# Antibody Fv substitutions against a DUF4180 protein

The starting design was an antibody Fv modelled against a DUF4180 domain-containing protein from Alphaproteobacteria.

Target: MKVVELPKSGPLLSTEADAIDVIGSLYGEDADWIAIPVERMASDVWQLKTRLAGLFVQKLLNYRLHPAFIGDLSAEIAASDALRDYVRECNRRRDVLFVPTRAELDALL

Starting Fv: VH: QVQLVESGGGLVKPGGSLRLSCVSSGFSPHYNITSWVRQAPGGGLEWVANISELIGATYYVDSVKGRFTSSRDNTKNSLFLQLNSLRAEDTGIYYCTRFNIEGFNWGQGTLVTVSS VL: DVVLTQSPLSLPVILGQPASISCRSSQSLVGSLGFTGLNWFQQRPGQSPRRLIYKISDRDSGVPERFSGSGSGTDFTLEISRVEAEDVGIYYCMQNRKIPLTFGQGTKVEIK

The two are predicted to dock like this:
């Protein structure tokens, strides 16, 4: 399993177009997983009514690229039952992961 | 509508330098891979360099490493390619490109001629 | 580096007839990202290249249906079902599976 990790700083990601840019930036890398620090996502991604998270993630999965979101979403999860359930289901299926640290991601892979 | 406009080409002697510019519109300069592709007089195409701020990577083809340097100025939506220690084999049309999996755009090209 | 070999390098065609261009890769272009990084570009006389086909067979926006791509692994084909006068130019395959990106030598298509 090869993981490519994005830097914590850089342009914010939210849309399917952003997912296309991520995928295109990885050719030549043979990546299986992309580790995305949660601060690289625009904050409205975690409001599931926007459908941004679902569309972004599904675009990556269509290209067999699995996102791992690295960091702390405790406040967002506390504020949204939908997000809590989404994170729990993703982690149960293991094709999309939410973990606190890169080390915890590596332990799961 | 995506538009890419290259400039800075010209005639230069071997060992000389040129600075190519590419100004873009219709794309967010923060999220796209931008690159340089050159076309030799015989028609052959060669990928030369790319820069991506998204993943923090810059790549060069081996034949230009140490001689060419790419940089970017997002405040002017501009990509630059500094061509140093030019050789006759660097002669060609230099295209600025922007692409992802689902789109691939080319500028009109700027001619670089390296001749004594 | 991945070497792409096109055949033929020169292709005289008859208007209204089909035409076919081959591209062979020195290495498999099957990637971990669930696609094969084989693309076809057209360069009309005096113009910049434009992409026709990506991921072997997907037509880019605005590309006429008479262009189709096929193939697998290392062997790929661009077909023009009925050649039109505007199809003259040079056609290149390109791989974006491995860095550096590489192009075929080009196939010059011209009307007989």
């Amino acid at each position: 399993m090869k993981v490519v990790e994005l830097p914590k700083s850089g342009p914010l990601l939210s849309t399917e177009a952003d997912a296309i840019d991520v995928i295109g930036s990885l050719y030549g890398e043979d990546a299986d997983w992309i580790a995305i620090p949660v601060e690289r996502m625009a904050s409205d991604v975690w409001q599931l009514k926007t459908r941004l998270a679902g569309l972004f993630v599904q675009k990556l999965l269509n290209y067999r690229l699995h996102p791992a979101f690295i960091g702390d979403l405790s406040a967002e999860i506390a504020a949204s039952d939908a997000l809590r359930d989404y994170v729990r289901e993703c982690n149960r299926r293991r094709d999309v992961l939410f973990v606190p640290t890169r080390a915890e991601l590596d332990a799961l892979l | 509508q995506v538009q890419l406009v290259e400039s800075g080409g010209g005639l230069v002697k071997p060992g000389g330098s040129l600075r190519l510019s590419c100004v873009s519109s219709g794309f967010s300069p923060h999220y796209n891979i931008t690159s340089w592709v050159r076309q030799a007089p015989g028609g052959g195409l060669e990928w030369v360099a790319n820069i991506s701020e998204l993943i923090g990577a810059t790549y060069y083809v081996d034949s230009v490493k140490g001689r060419f340097t790419s940089s970017r100025d997002n405040t002017k939506n501009s990509l630059f390619l500094q061509l140093n220690s030019l050789r006759a084999e660097d002669t060609g049309i230099y295209y600025c490109t922007r692409f992802n999996i689902e789109g691939f755009n080319w500028g009109q090209g700027t001619l670089v001629t390296v001749s004594s | 580096d991945v070497v792409l070999t096109q055949s033929p390098l020169s292709l005289p065609v008859i208007l209204g007839q089909p035409a076919s261009i081959s591209c062979r890769s020195s290495q498999s272009l099957v990637g971990s990202l669930g696609f094969t990084g084989l693309n076809w570009f057209q360069q009309r006389p005096g113009q910049s290249p434009r992409r026709l086909i990506y991921k072997i067979s997907d037509r880019d926006s605005g590309v006429p249906e008479r262009f189709s791509g096929s193939g697998s692994g290392t062997d790929f084909t661009l077909e023009i079902s009925r050649v039109e006068a505007e199809d003259v130019g040079i056609y290149y395959c390109m791989q974006n599976r491995k860095i550096p990106l590489t192009f075929g030598q080009g196939t010059k298509v011209e009307i007989k």

H: and L: mark the heavy and light chains, and unprefixed residues belong to the target. Numbering is sequential along each chain. All structures and effects came from prediction, and none was confirmed by experiment.

The heavy chain lay along the target's Ile20–Leu26 helix, with H:Tyr31 reaching the loop around Leu12. H:Ile101 and L:Phe35 met Ile23 and Tyr63, while CDR-L3 faced the Tyr27–Asp30 loop. Each trial was built on and compared with the reference, the best design up to that point.

## 1. L:S32Y, L:N96D and L:K98Y

Predicted affinity for the target was reduced after L:S32Y, L:N96D and L:K98Y. L:Ser32 had hydrogen-bonded to the Ala31 backbone, L:Asn96 had rested on Tyr27, and L:Lys98 had grazed Gly28. The variant could not be placed reliably. Adding an acid and removing a base near Glu29 and Asp30 may have been unfavorable, though the substitutions were not separated.

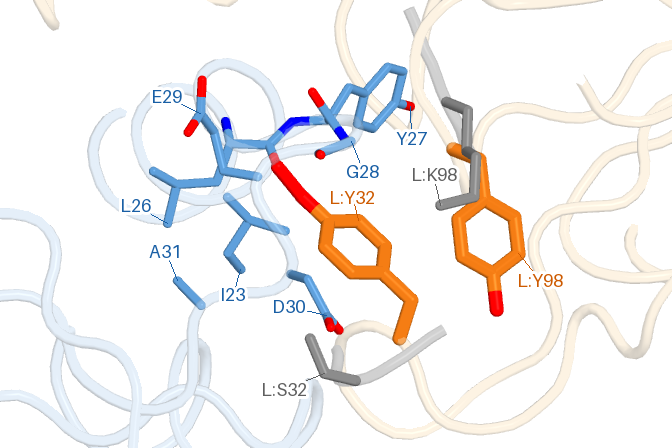
L:S32Y and L:K98Y near Ile23 and Leu26–Ala31, with old side chains gray, new ones orange and target residues blue. Each close-up shows one of several predicted models, with close polar atoms joined by dashes; the text follows the consensus of the predictions, so the two can differ.

## 2. H:Y31F and L:L101I

With H:Y31F and L:L101I, modelled binding held steady. H:Phe31 kept the tyrosine's packing on Pro11 and Asp21 but lost Leu13 and, lacking a hydroxyl, the hydrogen bond to the Leu12 backbone. L:Ile101 reached Tyr27, where the leucine had made no lasting contact, perhaps offsetting the losses. The reference was retained.

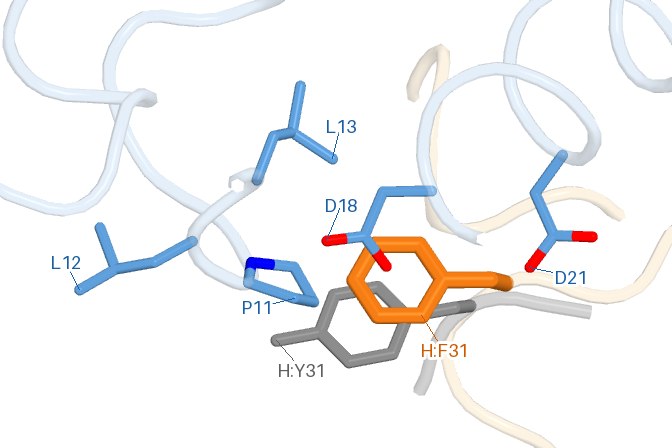
H:Y31F beside Pro11, Leu12, Leu13 and Asp21.

## 3. H:Y31P and L:K55R

Once the binder acquired H:Y31P and L:K55R, the complex was predicted to be less stable, and its arrangement became uncertain. Proline removed the aromatic ring that had covered Pro11, Leu13 and Asp21, and may have constrained CDR-H1. L:Lys55 had no regular partner, but its substitution could also have contributed.

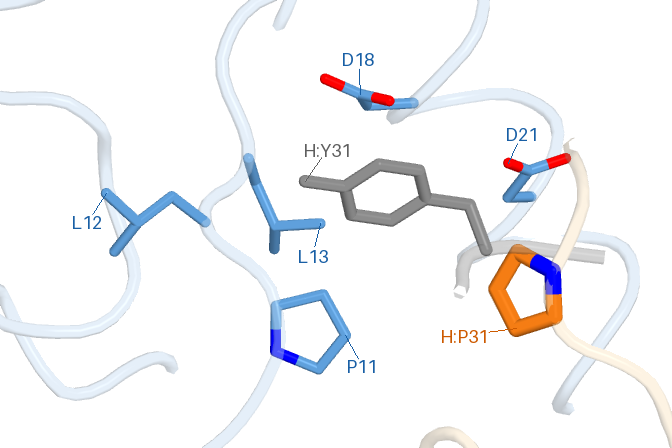
H:Y31P beside Pro11, Leu12, Leu13 and Asp21.

## 4. H:N32Y

Carrying H:N32Y, the binder was expected to attach about as firmly as before. The asparagine had only brushed Asp21, and the tyrosine found no stable contact. H:His30 gained a hydrogen bond to Asp21 while H:Tyr31 let go of Leu12 and Leu13, apparently an even trade. The substitution was not kept.

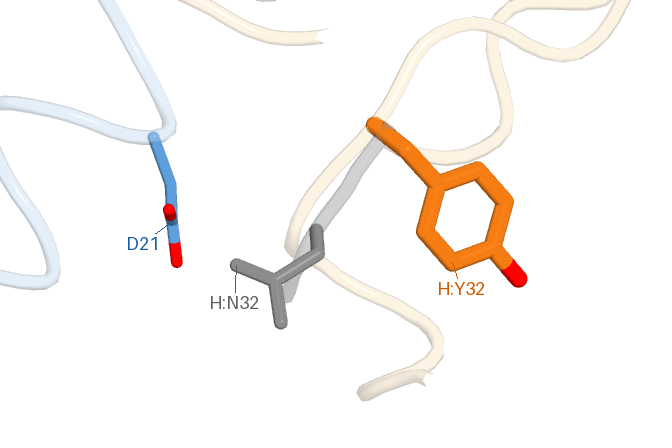
H:N32Y near Asp21.

## 5. H:N100L and H:I101F

The complex bearing H:N100L and H:I101F was predicted to be looser than the reference. H:Asn100 had lain against Ile20, and H:Ile101 against Ile23 and Tyr63. No dependable binding mode emerged for the variant. Although these partners are hydrophobic, the new side chains may have fitted them poorly.

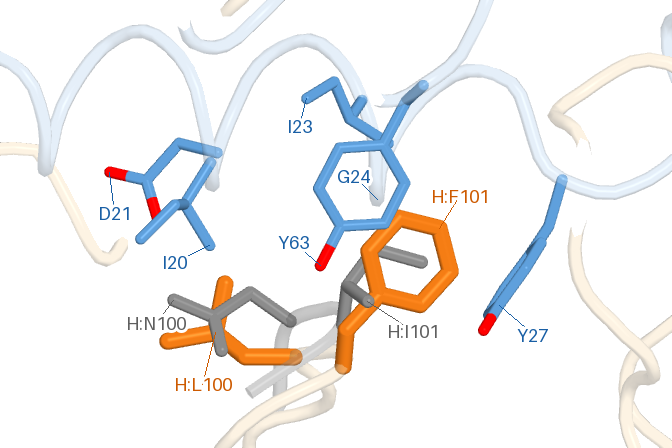
H:N100L and H:I101F near Ile20, Asp21, Ile23 and Tyr63.

## 6. L:R97N

Computed affinity was reduced after L:R97N. The arginine had formed a salt bridge with Asp30, which a shorter, neutral asparagine cannot make. The variant had no well-defined position on the target, suggesting that this charge pair helped anchor the light chain.

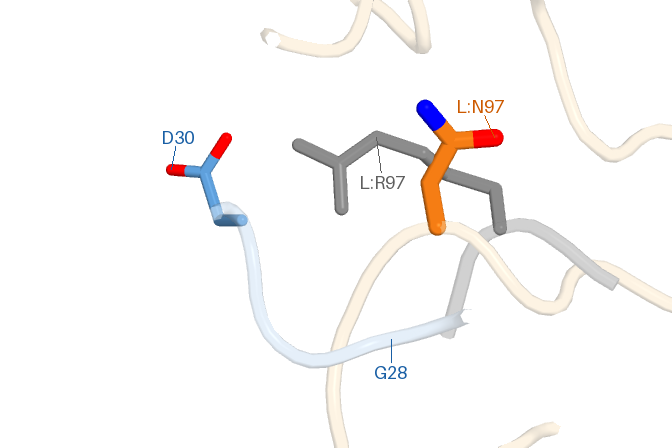
L:R97N near Gly28 and Asp30.

## 7. H:Y31W and L:I99R

With H:Y31W and L:I99R, modelled binding rose, and this variant became the reference. L:Ile99 had simply packed on Gly28. L:Arg99 kept that contact and added a salt bridge with Glu29 and a hydrogen bond to the Tyr27 backbone. H:Trp31 held none of the tyrosine's contacts, while the H:Leu54 backbone gained a hydrogen bond to Arg40. Charge pairing with the acidic loop was a plausible explanation, but neither substitution was tested alone.

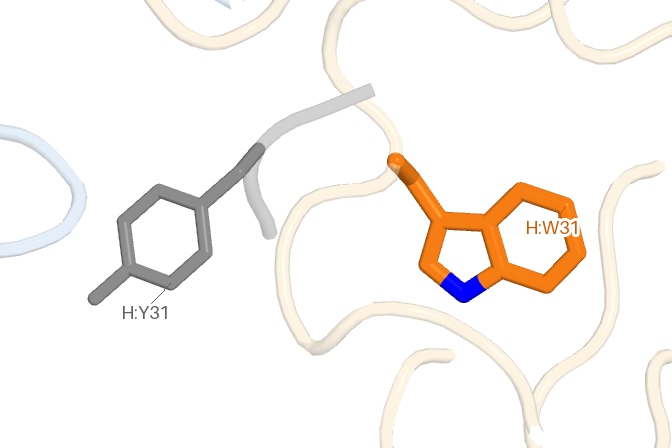
H:Y31W, with the old binder laid onto the new pose and no target residue close enough to draw.

## 8. H:E102G, L:F35W and L:K55R

On acquiring H:E102G, L:F35W and L:K55R, the binder was predicted to form a much less stable complex, with no trustworthy placement. In the new reference, H:Glu102 had touched Ile20 and paired with Lys59, while L:Phe35 and L:Lys55 leaned on Tyr63. Glycine removed the charge pair, and the larger side chains may have crowded Tyr63.

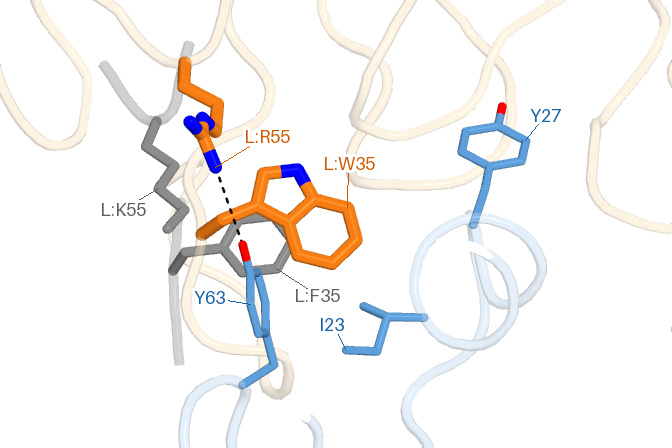
L:F35W and L:K55R near Ile23, Tyr27 and Tyr63.

## 9. H:S28K, H:I101W and L:N96L

Carrying H:S28K, H:I101W and L:N96L, the binder was expected to attach less firmly. H:28 stayed off the interface. H:Trp101 added Ile20 to the isoleucine's partners, Ile23, Tyr27 and Tyr63. L:Leu96 remained on Tyr27 and gained a backbone hydrogen bond with Gly28. However, H:Asn100 left Ile20 and H:Glu102 lost its salt bridge with Lys59, so the bulky indole may have displaced its neighbors.

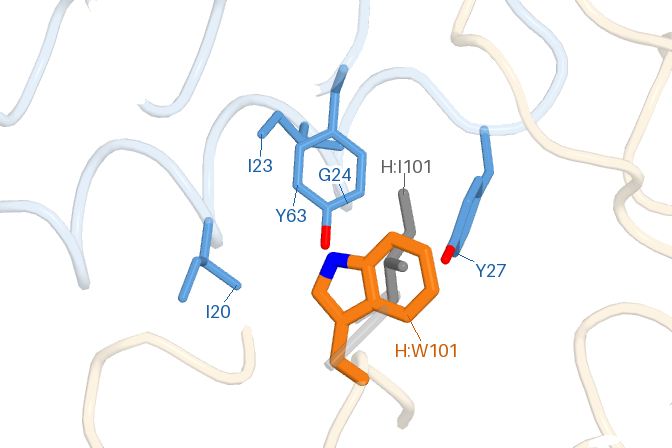
H:I101W among Ile20, Ile23, Tyr27 and Tyr63.

## 10. H:E53T

The complex bearing H:E53T was predicted to be tighter, and it became the reference. The glutamate had packed on Pro11, which the threonine only skimmed, so the contacts did not explain the gain. Removing a negative charge near an acidic target surface may have helped.

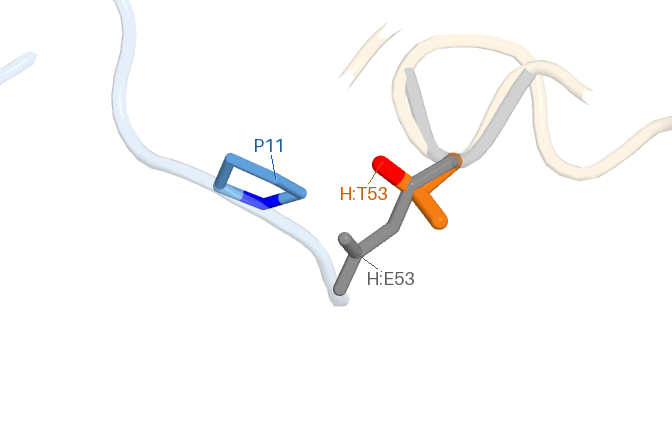
H:E53T beside Pro11.

## 11. L:F35S

Predicted affinity improved after L:F35S, which was carried forward. The phenylalanine had sat on Tyr63, whereas the serine lay against Arg64. H:Glu102 now reached Tyr63, and L:Leu33 exchanged Leu65 for Met1 and Asp32, although CDR-H2 lost packing on Leu6 and Pro11. The small side chain probably let the light chain settle into a better fit.

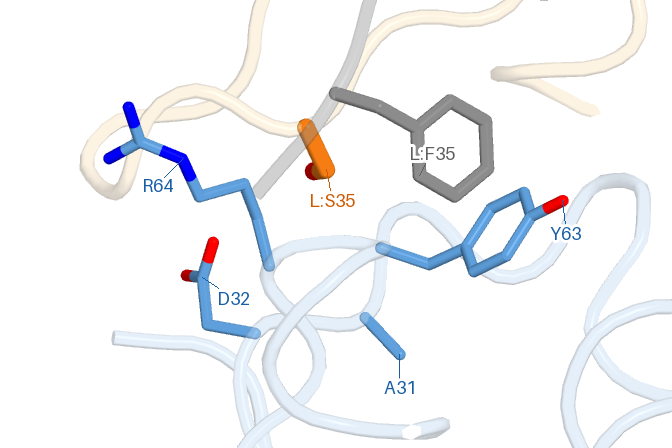
L:F35S near Ala31, Asp32, Tyr63 and Arg64, with the old binder laid onto the new pose.

## 12. H:H30K, H:F99Q and H:I101L

With H:H30K, H:F99Q and H:I101L, modelled binding rose, giving a new reference. H:His30 had touched Ala17, whereas H:Lys30 formed a salt bridge with Asp18 and a hydrogen bond to the Leu12 backbone. H:Gln99 stayed on Tyr27, and H:Leu101 kept Ile20, Ile23 and Tyr63 but released Tyr27. H:Trp31 now packed on Leu13, Asp18 and Asp21, while some other helix contacts lapsed. The lysine suited this acidic patch, but its share of the gain was unknown.

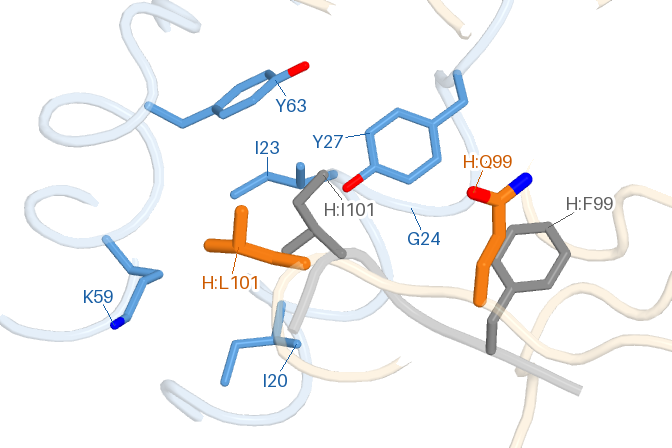
H:F99Q and H:I101L near Ile20, Ile23, Tyr27 and Tyr63.

## 13. L:R97I

With L:R97I in the binder, the complex was predicted to be far less stable. By now the arginine formed salt bridges with Asp30 and Asp32 and hydrogen bonds to the Asp30 and Ala31 backbones. Isoleucine lost these and merely grazed Gly28. New contacts from L:Ser32 and L:Leu33 apparently could not make up for the missing charge.

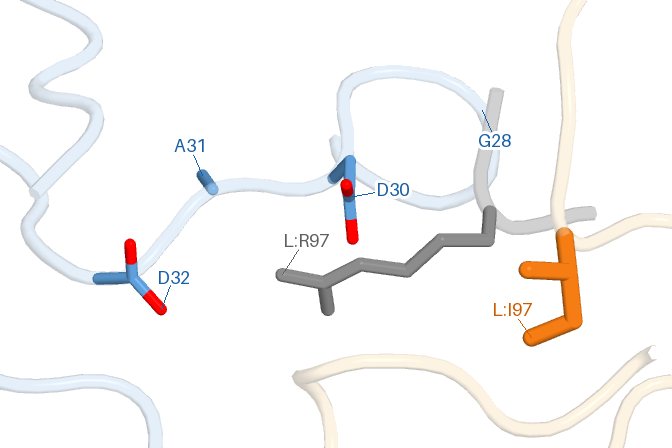
L:R97I near Gly28, Asp30, Ala31 and Asp32.

## 14. L:K98Q

Carrying L:K98Q, the binder was expected to attach with about equal firmness, so the reference stood. The lysine had packed on Asp30 without a salt bridge, and the glutamine lightly touched Gly28 and Asp30. Nearby backbone hydrogen bonds rearranged, but charge at this position seemed to matter little.

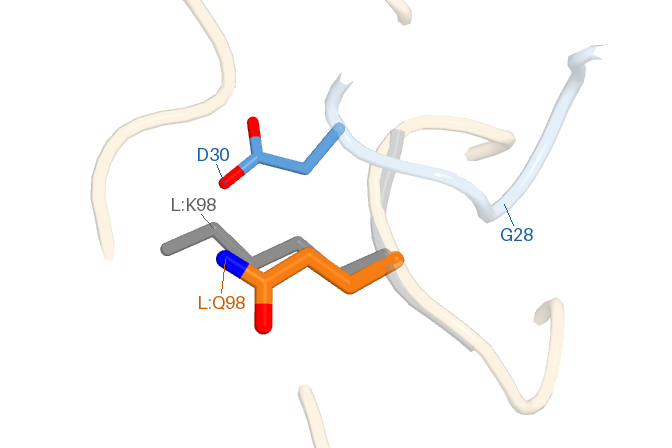
L:K98Q near Gly28 and Asp30.

## 15. L:R97H

The complex bearing L:R97H was predicted to be much looser than the reference. Histidine made only glancing contact with Gly28 and Asp30, losing the arginine's salt bridges and hydrogen bonds. It is shorter and mostly uncharged at neutral pH. As with asparagine and isoleucine, the result suggested a need for arginine's reach and charge.

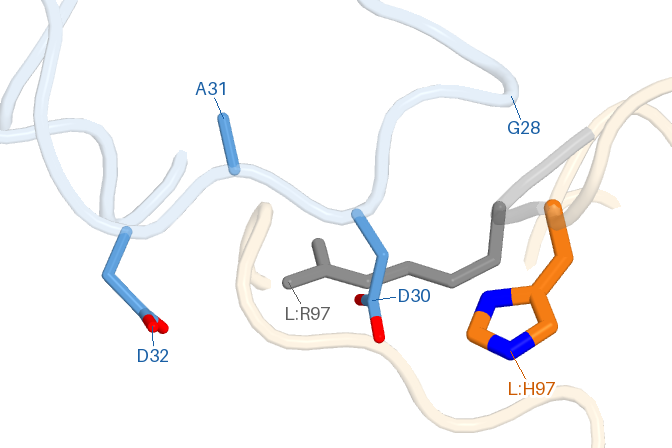
L:R97H near Gly28, Asp30, Ala31 and Asp32.

## 16. H:P29L

Computed affinity was sharply reduced after H:P29L, and the binder's placement became unreliable. The proline had no persistent target contact, so lost packing did not account for this. Its rigid ring may have shaped CDR-H1 to present H:Lys30 and H:Trp31.

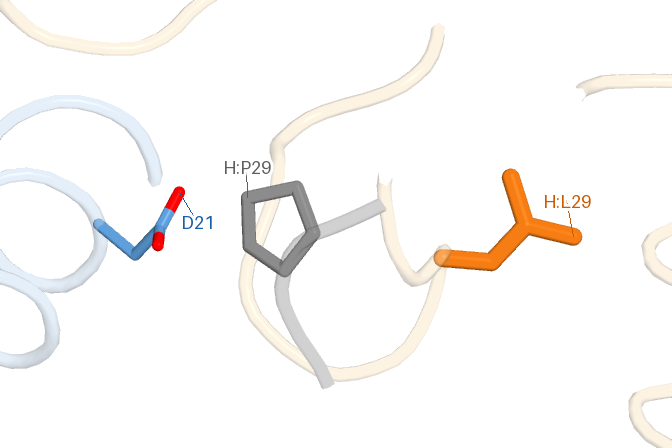
H:P29L near Asp21, with the variant laid onto the earlier design's pose.

## The final design

The best design came from trial 12 and carried H:H30K, H:Y31W, H:E53T, H:F99Q, H:I101L, L:F35S and L:I99R. It was predicted to bind far better than the start, with a confidently modelled interface.

Final Fv: VH: QVQLVESGGGLVKPGGSLRLSCVSSGFSPKWNITSWVRQAPGGGLEWVANISTLIGATYYVDSVKGRFTSSRDNTKNSLFLQLNSLRAEDTGIYYCTRQNLEGFNWGQGTLVTVSS VL: DVVLTQSPLSLPVILGQPASISCRSSQSLVGSLGSTGLNWFQQRPGQSPRRLIYKISDRDSGVPERFSGSGSGTDFTLEISRVEAEDVGIYYCMQNRKRPLTFGQGTKVEIK

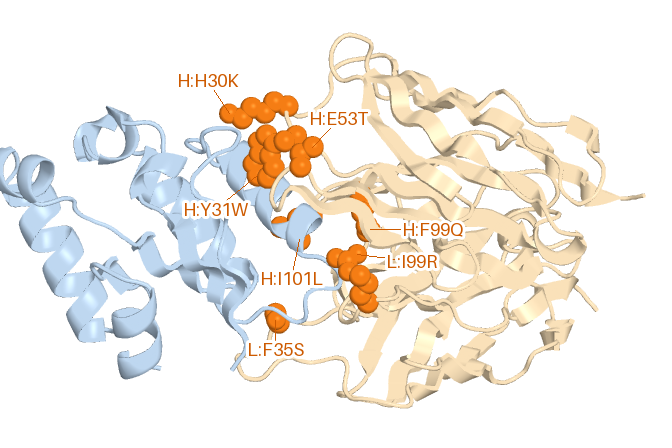
The final complex, with the target pale blue, the binder pale orange and side chains that differ from the start as orange spheres.

## What the target wants from a binder

The predictions favored long, positive side chains facing the target's acids. The clearest case was L:Arg97 against Asp30 and Asp32, where every replacement did worse. L:Arg99 at Glu29 and H:Lys30 at Asp18 fitted the same pattern, although both arrived with other substitutions. L:98 tolerated neutral glutamine.

Along the helix, the favored design placed an aromatic residue at H:31 over Leu13 and Asp21, and aliphatic residues at H:54 on Val22 and Leu26 and at H:101 on Ile20, Ile23 and Tyr63. H:Asn100 supplied a hydrogen bond to Asp21. Serine was preferred to phenylalanine at L:35, and threonine to glutamate at H:53.

The predictions argued against replacing L:Arg97 or H:Pro29, even though the proline had no lasting target contact. Large rings at H:101 and tryptophan at L:35 appeared only in weaker combinations, which suggested, less certainly, avoiding extra bulk around Tyr63.